# Nanobody edits against a DUF4440 domain-containing protein

The target was a DUF4440 domain-containing protein from Actinomycetes.

Target sequence: MSDIEVTLVELEQRMLDADAAFDERFFEEYCADDFVAMGHFGIVSRQQVLDMYVKGSGNPDRRNRAHDVVVKPIGDAGAVVAYKLTSTSGDETSSWHASTVYRRTSEGWRVVLLHQTPM

Starting nanobody, numbered sequentially along the chain: QVQLVETGGGLVQPGGSLRLSCTASGFTVDEYDMNWVRQAPGKGLEWLSLIAPGRGGTSYADSVKGRFTISRDNAKNTLYLQMNSLQPDDTAVYFCARDRRTRSIFSIFTADHWGQGTQVTVSS

The two are predicted to dock like this:
């Protein structure tokens, strides 16, 4: 397992934890200035994602877990992390297939695109 | 059983107004993020507006901001879209859609239930 793979798997788990907790600080730091999210309704801006976390509140019982993780480096400065996500809260479980595109900067890795498909 | 029924579409001249309604059954609209989306002929889905539960607020796509207003009547379990200053490019089938209950970066772009839609045609 490469250093890039270890780093990005760990960073992805940190993102998953921040999402569950509605901790916007991860997204403020690690979403690139040109970050977008993509889903069923199309493309959503960095600011729209941050607003969701700032205006909302997390569920302390919610836990996000990644399964079947694949990391695809793109040269030295890019990578895709793809996986199955489960999110649990009490008796409820939701699942997605997700992918996250990372770009390396002088200050470390940053998220540039997140795409998900609900299961 | 969850159902969403859109009404209020029709033919309108450029510059005109329409109010769309979405009546829900099988769930309480104030418990979910509720959306309006549209599909123009030959095009994909376009998200227009969201209203969050309670006092969570509203948001709009740039293409409709200032012209469209989303609202909710909890006593009637009904969602509305007031559309003003309509133009030919607003011609589409309009759907209301319910998001998954859990708010997340992984769910804000997905709907678990849709209506059959109502046609809006803007033409002289």

All structures and binding effects were predicted from computer models, not measured.

## CDR3 around target Asp19 and Trp96

Asn35Ser + Arg100Ile was predicted to make the nanobody a looser binder than the starting design. Asn35 in CDR1 had lacked a consistent partner, while Arg100 in CDR3 had only grazed the target around Trp96 and Pro118. The variant could not be placed reliably, leaving the loss unexplained.

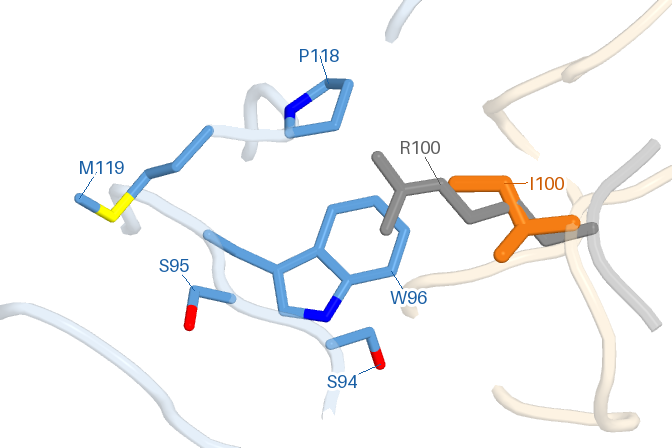
Arg100Ile near target Ser94, Trp96 and Pro118, with the old side chain gray, the new one orange and target residues blue. Each close-up shows one of several predicted models, with close polar atoms joined by dashes; only those that persist from model to model count as bonds in the text.

With Thr102Ser, the modelled complex seemed more loosely bound. Thr102 had brushed target Arg62 and Glu92. Serine lacks threonine's methyl group, which may have helped shape the loop, but no dependable structure emerged to show this.

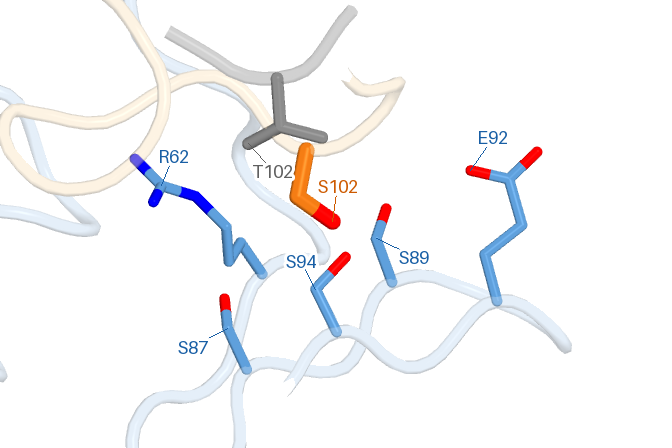
Thr102Ser near target Arg62, Ser87 and Glu92.

For predicted binding, Arg100Asp + Thr102Tyr + Ser104Trp + Phe106Leu was strongly detrimental. The first two positions had made only glancing contacts, but Ser104 had hydrogen-bonded to target Asp19, and Phe106 had nestled among target Leu16, Leu85, Trp96 and Leu114. Bulky tryptophan may have disrupted the hydrogen bond, although the variant's placement was uncertain and no edit was isolated.

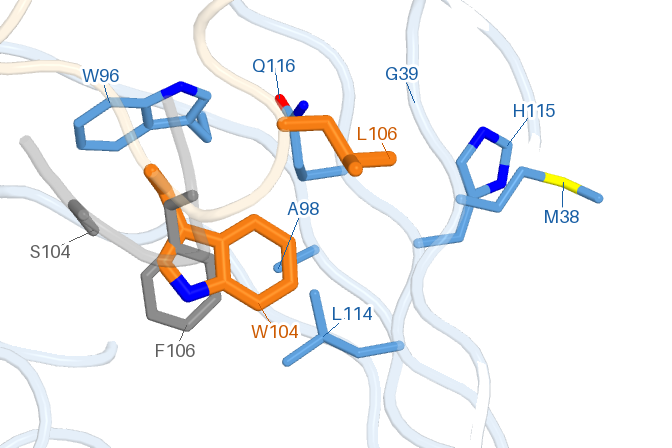
Phe106Leu and Ser104Trp, laid onto the earlier design's pose, near target Trp96, Leu114 and Gln116.

Arg55Thr + Phe106Leu + Ser107Gln + Thr110Ser was predicted to favor complex formation, replacing the starting design as the best design so far. Leu106 kept target Leu16 and Leu114, gained Met15 and Phe27, and switched its backbone hydrogen bonding from Trp96 to Asp19 and Gln116. Gln107 lay against target Trp96, which serine had only skimmed, and its backbone bonded to target Gln116. Binder position 110 moved from target Pro118 to Trp96, while position 55 in CDR2 remained without a steady partner. The benefit may have come from this shared reseating of CDR3.

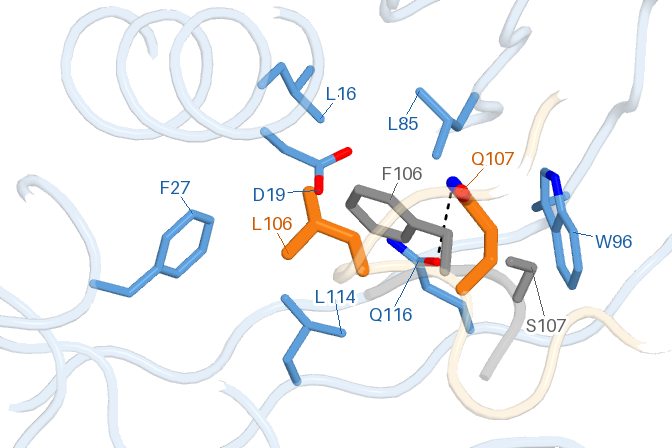
Phe106Leu and Ser107Gln near target Leu16, Asp19, Trp96 and Gln116.

Carrying Ser104Asp + Phe109Leu, the modelled complex appeared far less stable than the best design so far. Ser104 had bonded to target Asp19, and Phe109 had rested on target Phe41, Val44 and Met52. No trustworthy arrangement was found for the variant, but repulsion between two neighboring aspartates was a plausible cause.

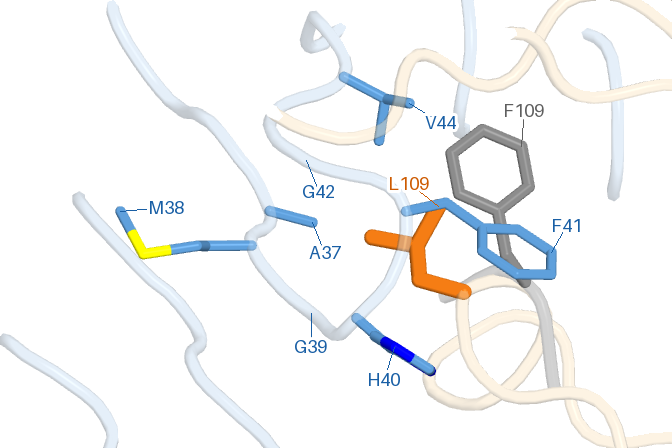
Phe109Leu near target Gly39, Phe41 and Val44.

Arg100Thr + Leu106Tyr was computed to be very unfavorable for binding. Arg100 had scarcely met the target, whereas Leu106 had occupied the largely hydrophobic pocket of target Met15, Leu16, Phe27 and Leu114. Phenylalanine had fitted at position 106 earlier, so tyrosine's hydroxyl was a likelier problem than its ring. Without a reliable structure, this remained conjecture.

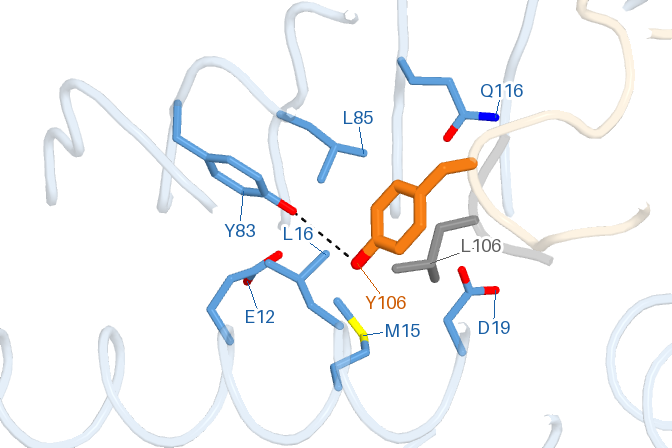
Leu106Tyr near target Met15, Leu16 and Asp19.

## CDR2 and CDR3 around target Met52 and Arg62

Ala52Phe + Asp99Ala was predicted to make the nanobody a tighter binder, and both edits were kept. In CDR2, Ala52 had touched only target Ser57, whereas phenylalanine reached target Phe22, Met52, Lys55 and Gly56. Framework Trp47 gained contacts with target Phe41 and Val44, although hydrogen bonds to target Ser57 and Lys55 were lost elsewhere. The ring probably covered more nonpolar surface. Position 99 had no lasting contact in either form, but removing its charge may also have mattered.

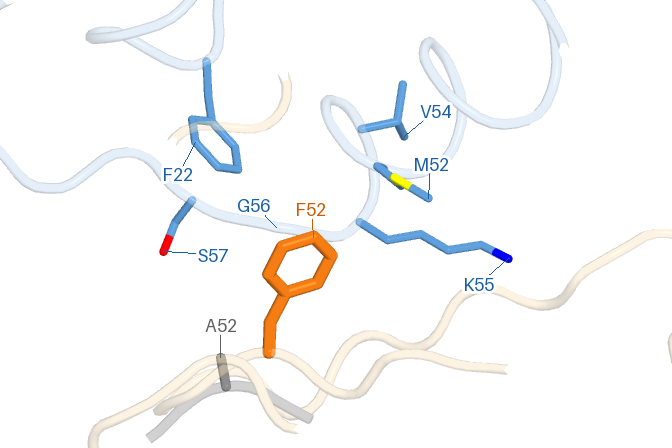
Ala52Phe near target Phe22, Met52, Lys55 and Gly56.

With Arg103Ser, the modelled complex seemed more tightly bound, and the edit was carried forward. Both residues bonded to target Arg62 through the backbone, so the long side chain was dispensable for that contact. Nearby, Ser104 settled against target Asp19, and Gln107 gained a hydrogen bond to target Gln116. Removing a positive charge near the target's arginine may have let the loop sit closer.

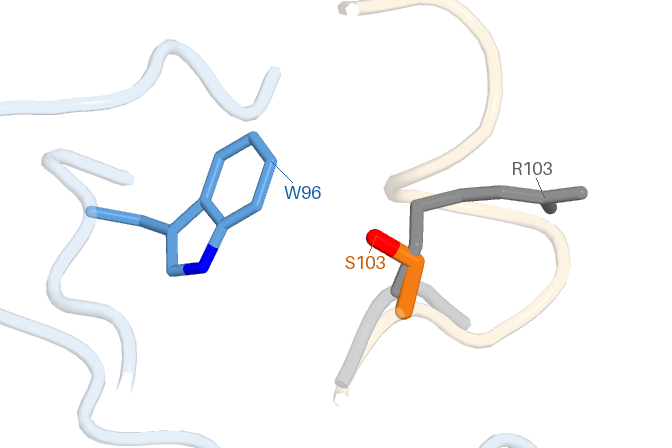
Arg103Ser with target Trp96.

As far as predicted binding went, Arg101Tyr + Ser104Leu was detrimental. Position 101 left target Glu92 for Ser94 and Trp96. Leu104 still touched target Arg62 but, lacking a hydroxyl, lost the hydrogen bond to Asp19. The new packing apparently did not repay leaving two acidic partners.

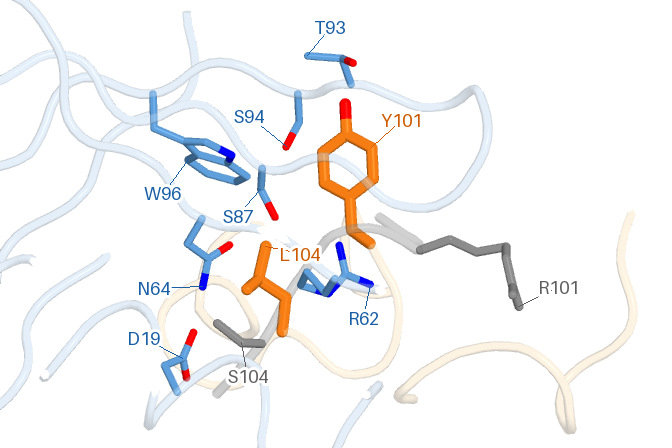
Ser104Leu and Arg101Tyr near target Asp19, Arg62, Ser94 and Trp96.

Ala97Tyr + Ile105Trp was expected to strongly disfavor complex formation. Position 97, at the base of CDR3, stayed against target Phe41. Ile105 had lain on target Phe22, Met52 and Tyr53; tryptophan left the first two while adding hydrogen bonds to target Asp19 and Tyr53. Binder Asn35, Trp47 and Ser59 each lost a contact, suggesting that the added bulk disturbed the wider fit.

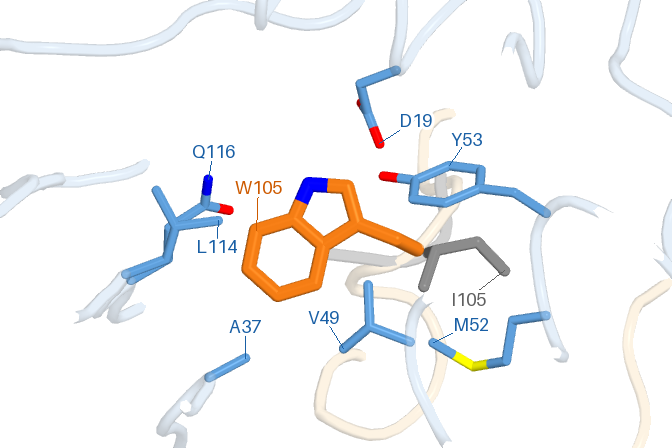
Ile105Trp near target Asp19, Met52, Tyr53 and Leu114.

Carrying Ser59Ala, the modelled complex appeared about as stable as the best design so far, and the edit was not adopted. Both side chains at this CDR2 position touched target Met52, so the hydroxyl seemed to contribute little.

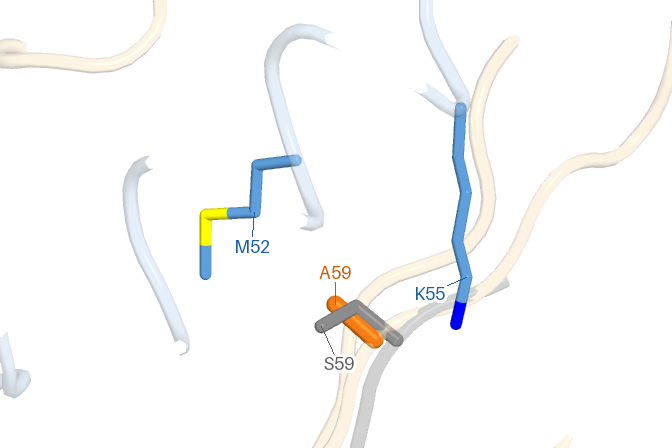
Ser59Ala near target Met52 and Lys55.

## CDR3 along the target's strands and Phe41 loop

Asp33Ser + Phe109Leu was favorable for predicted binding, and both edits were retained. Position 33 in CDR1 had no regular partner before or after. Leu109 preserved the backbone hydrogen bonds to target His40 and Phe41 and the packing against Phe41 and Val44, while exchanging Met52 for Gly39. Binder Arg101 also gained a salt bridge to target Glu92. Neither edit could be credited alone, but the result pointed to Ser104Asp as the likelier liability in the earlier pairing with Phe109Leu.

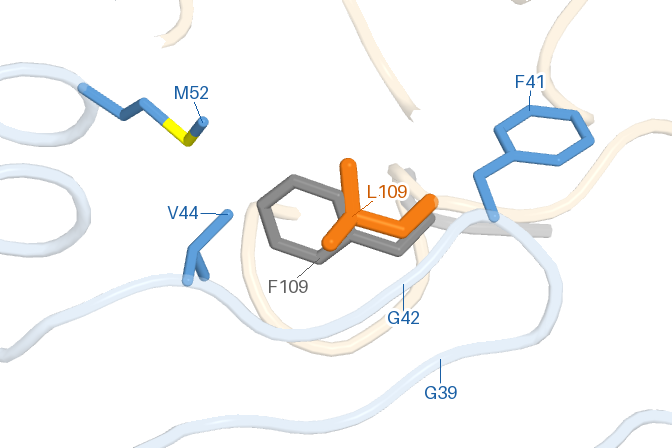
Phe109Leu near target Gly39, Phe41, Val44 and Met52.

Arg101Thr was predicted to make the nanobody a looser binder. Short, neutral threonine only grazed target Arg62 and Glu92, and neighboring Thr102 lost contact with target Glu92 and Thr93. Losing arginine's salt bridge was the simplest explanation.

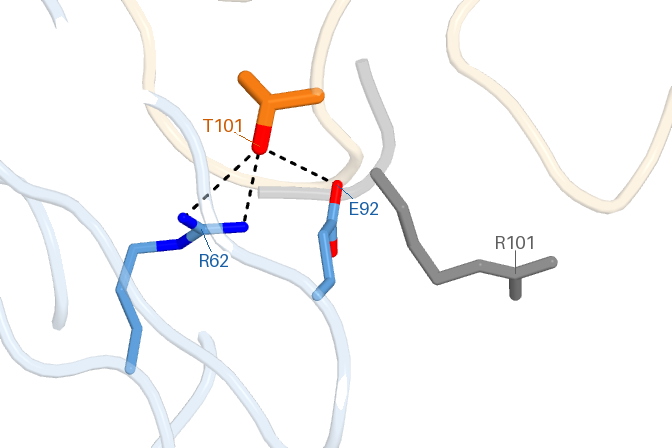
Arg101Thr near target Arg62 and Glu92.

With Ser103Val + Ser104His, the computed complex seemed more loosely bound. Val103 touched target Arg62 without the former backbone hydrogen bond, and position 104 switched its hydrogen bond from target Asp19 to Gln116. Leu109 also lost its backbone bond to target His40, so the larger side chains may have displaced the loop.

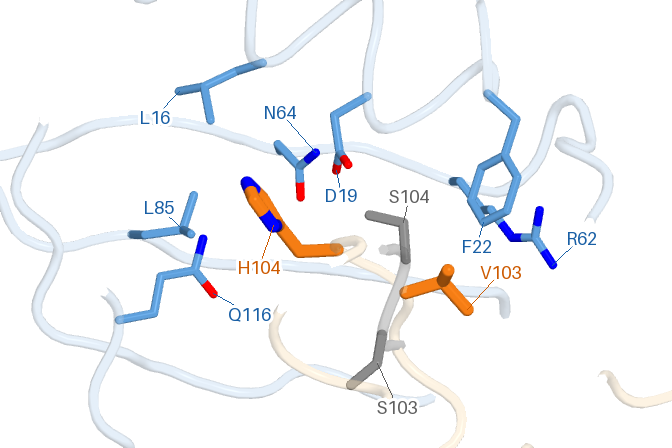
Ser104His and Ser103Val near target Asp19, Arg62, Leu85 and Gln116.

In terms of predicted binding, Arg100Ile + Gln107Met was roughly neutral and was not kept. Ile100 retained target Trp96 and added Pro118. Met107 gave up glutamine's hydrogen bonds to target Ser87 and Gln116 but lay against both, along with Leu85 and Trp96. Broader packing may have offset the lost polar bonds.

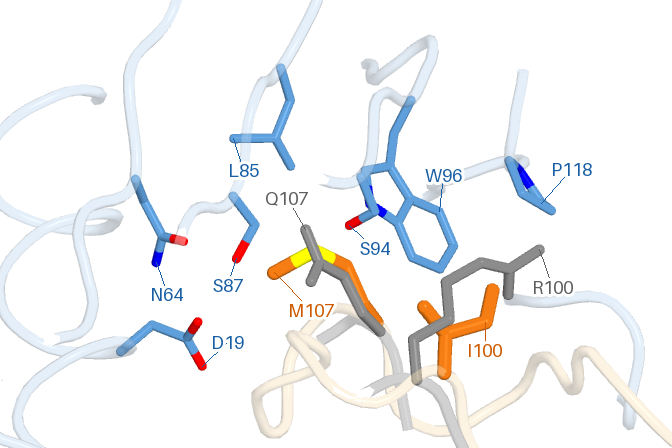
Gln107Met and Arg100Ile near target Leu85, Ser87, Trp96 and Pro118.

Val29Phe + Thr58Ala + Arg100Pro + Gln107Ala was predicted to heavily disfavor complex formation. Position 29 in CDR1 remained unengaged, position 58 in CDR2 kept its backbone bond to target Lys55, and positions 100 and 107 still met target Trp96. Ala107 lost glutamine's side-chain hydrogen bonds, reaching target Gln116 only through its backbone, and framework Leu45 and Trp47 each lost an interaction with target Phe41. Proline may have strained CDR3, but the four effects could not be separated.

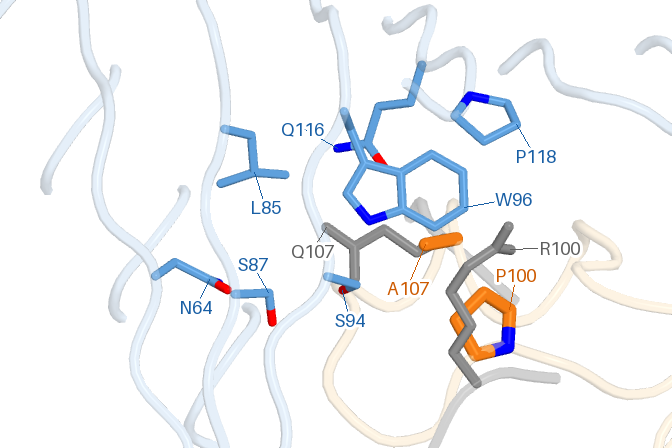
Gln107Ala and Arg100Pro near target Ser87, Trp96 and Gln116.

## The whole interface

The best design overall was predicted to bind far better than the start. It carried Asp33Ser + Ala52Phe + Arg55Thr + Asp99Ala + Arg103Ser + Phe106Leu + Ser107Gln + Phe109Leu + Thr110Ser.

Final sequence: QVQLVETGGGLVQPGGSLRLSCTASGFTVDEYSMNWVRQAPGKGLEWLSLIFPGTGGTSYADSVKGRFTISRDNAKNTLYLQMNSLQPDDTAVYFCARARRTSSILQILSADHWGQGTQVTVSS

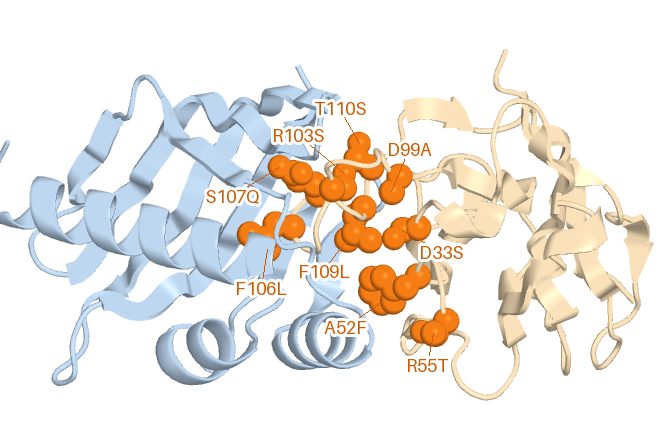
The final complex, with the target pale blue, the binder pale orange and side chains that differ from the start as orange spheres.

The predictions favored medium-sized hydrophobic side chains at the core of CDR3: Ile105 against target Phe22, Met52 and Tyr53, Leu106 against target Met15 and Leu114, and Leu109 against target Phe41 and Val44. An aromatic ring at binder position 52 extended this surface, while framework Val37, Leu45, Trp47 and Trp114 surrounded target Phe41.

Around that core, they favored a positive charge at binder position 101 for target Glu92, threonine at 102, a small residue at 103, and a small hydrogen-bond donor at 104 for target Asp19. Position 107 appeared to suit a long side chain, either glutamine or methionine.

Single edits argued against threonine at 101 and serine at 102. Combined edits suggested, less certainly, avoiding bulk or negative charge at 104, large aromatics at 97 and 105, tyrosine at 106, proline at 100 and alanine at 107.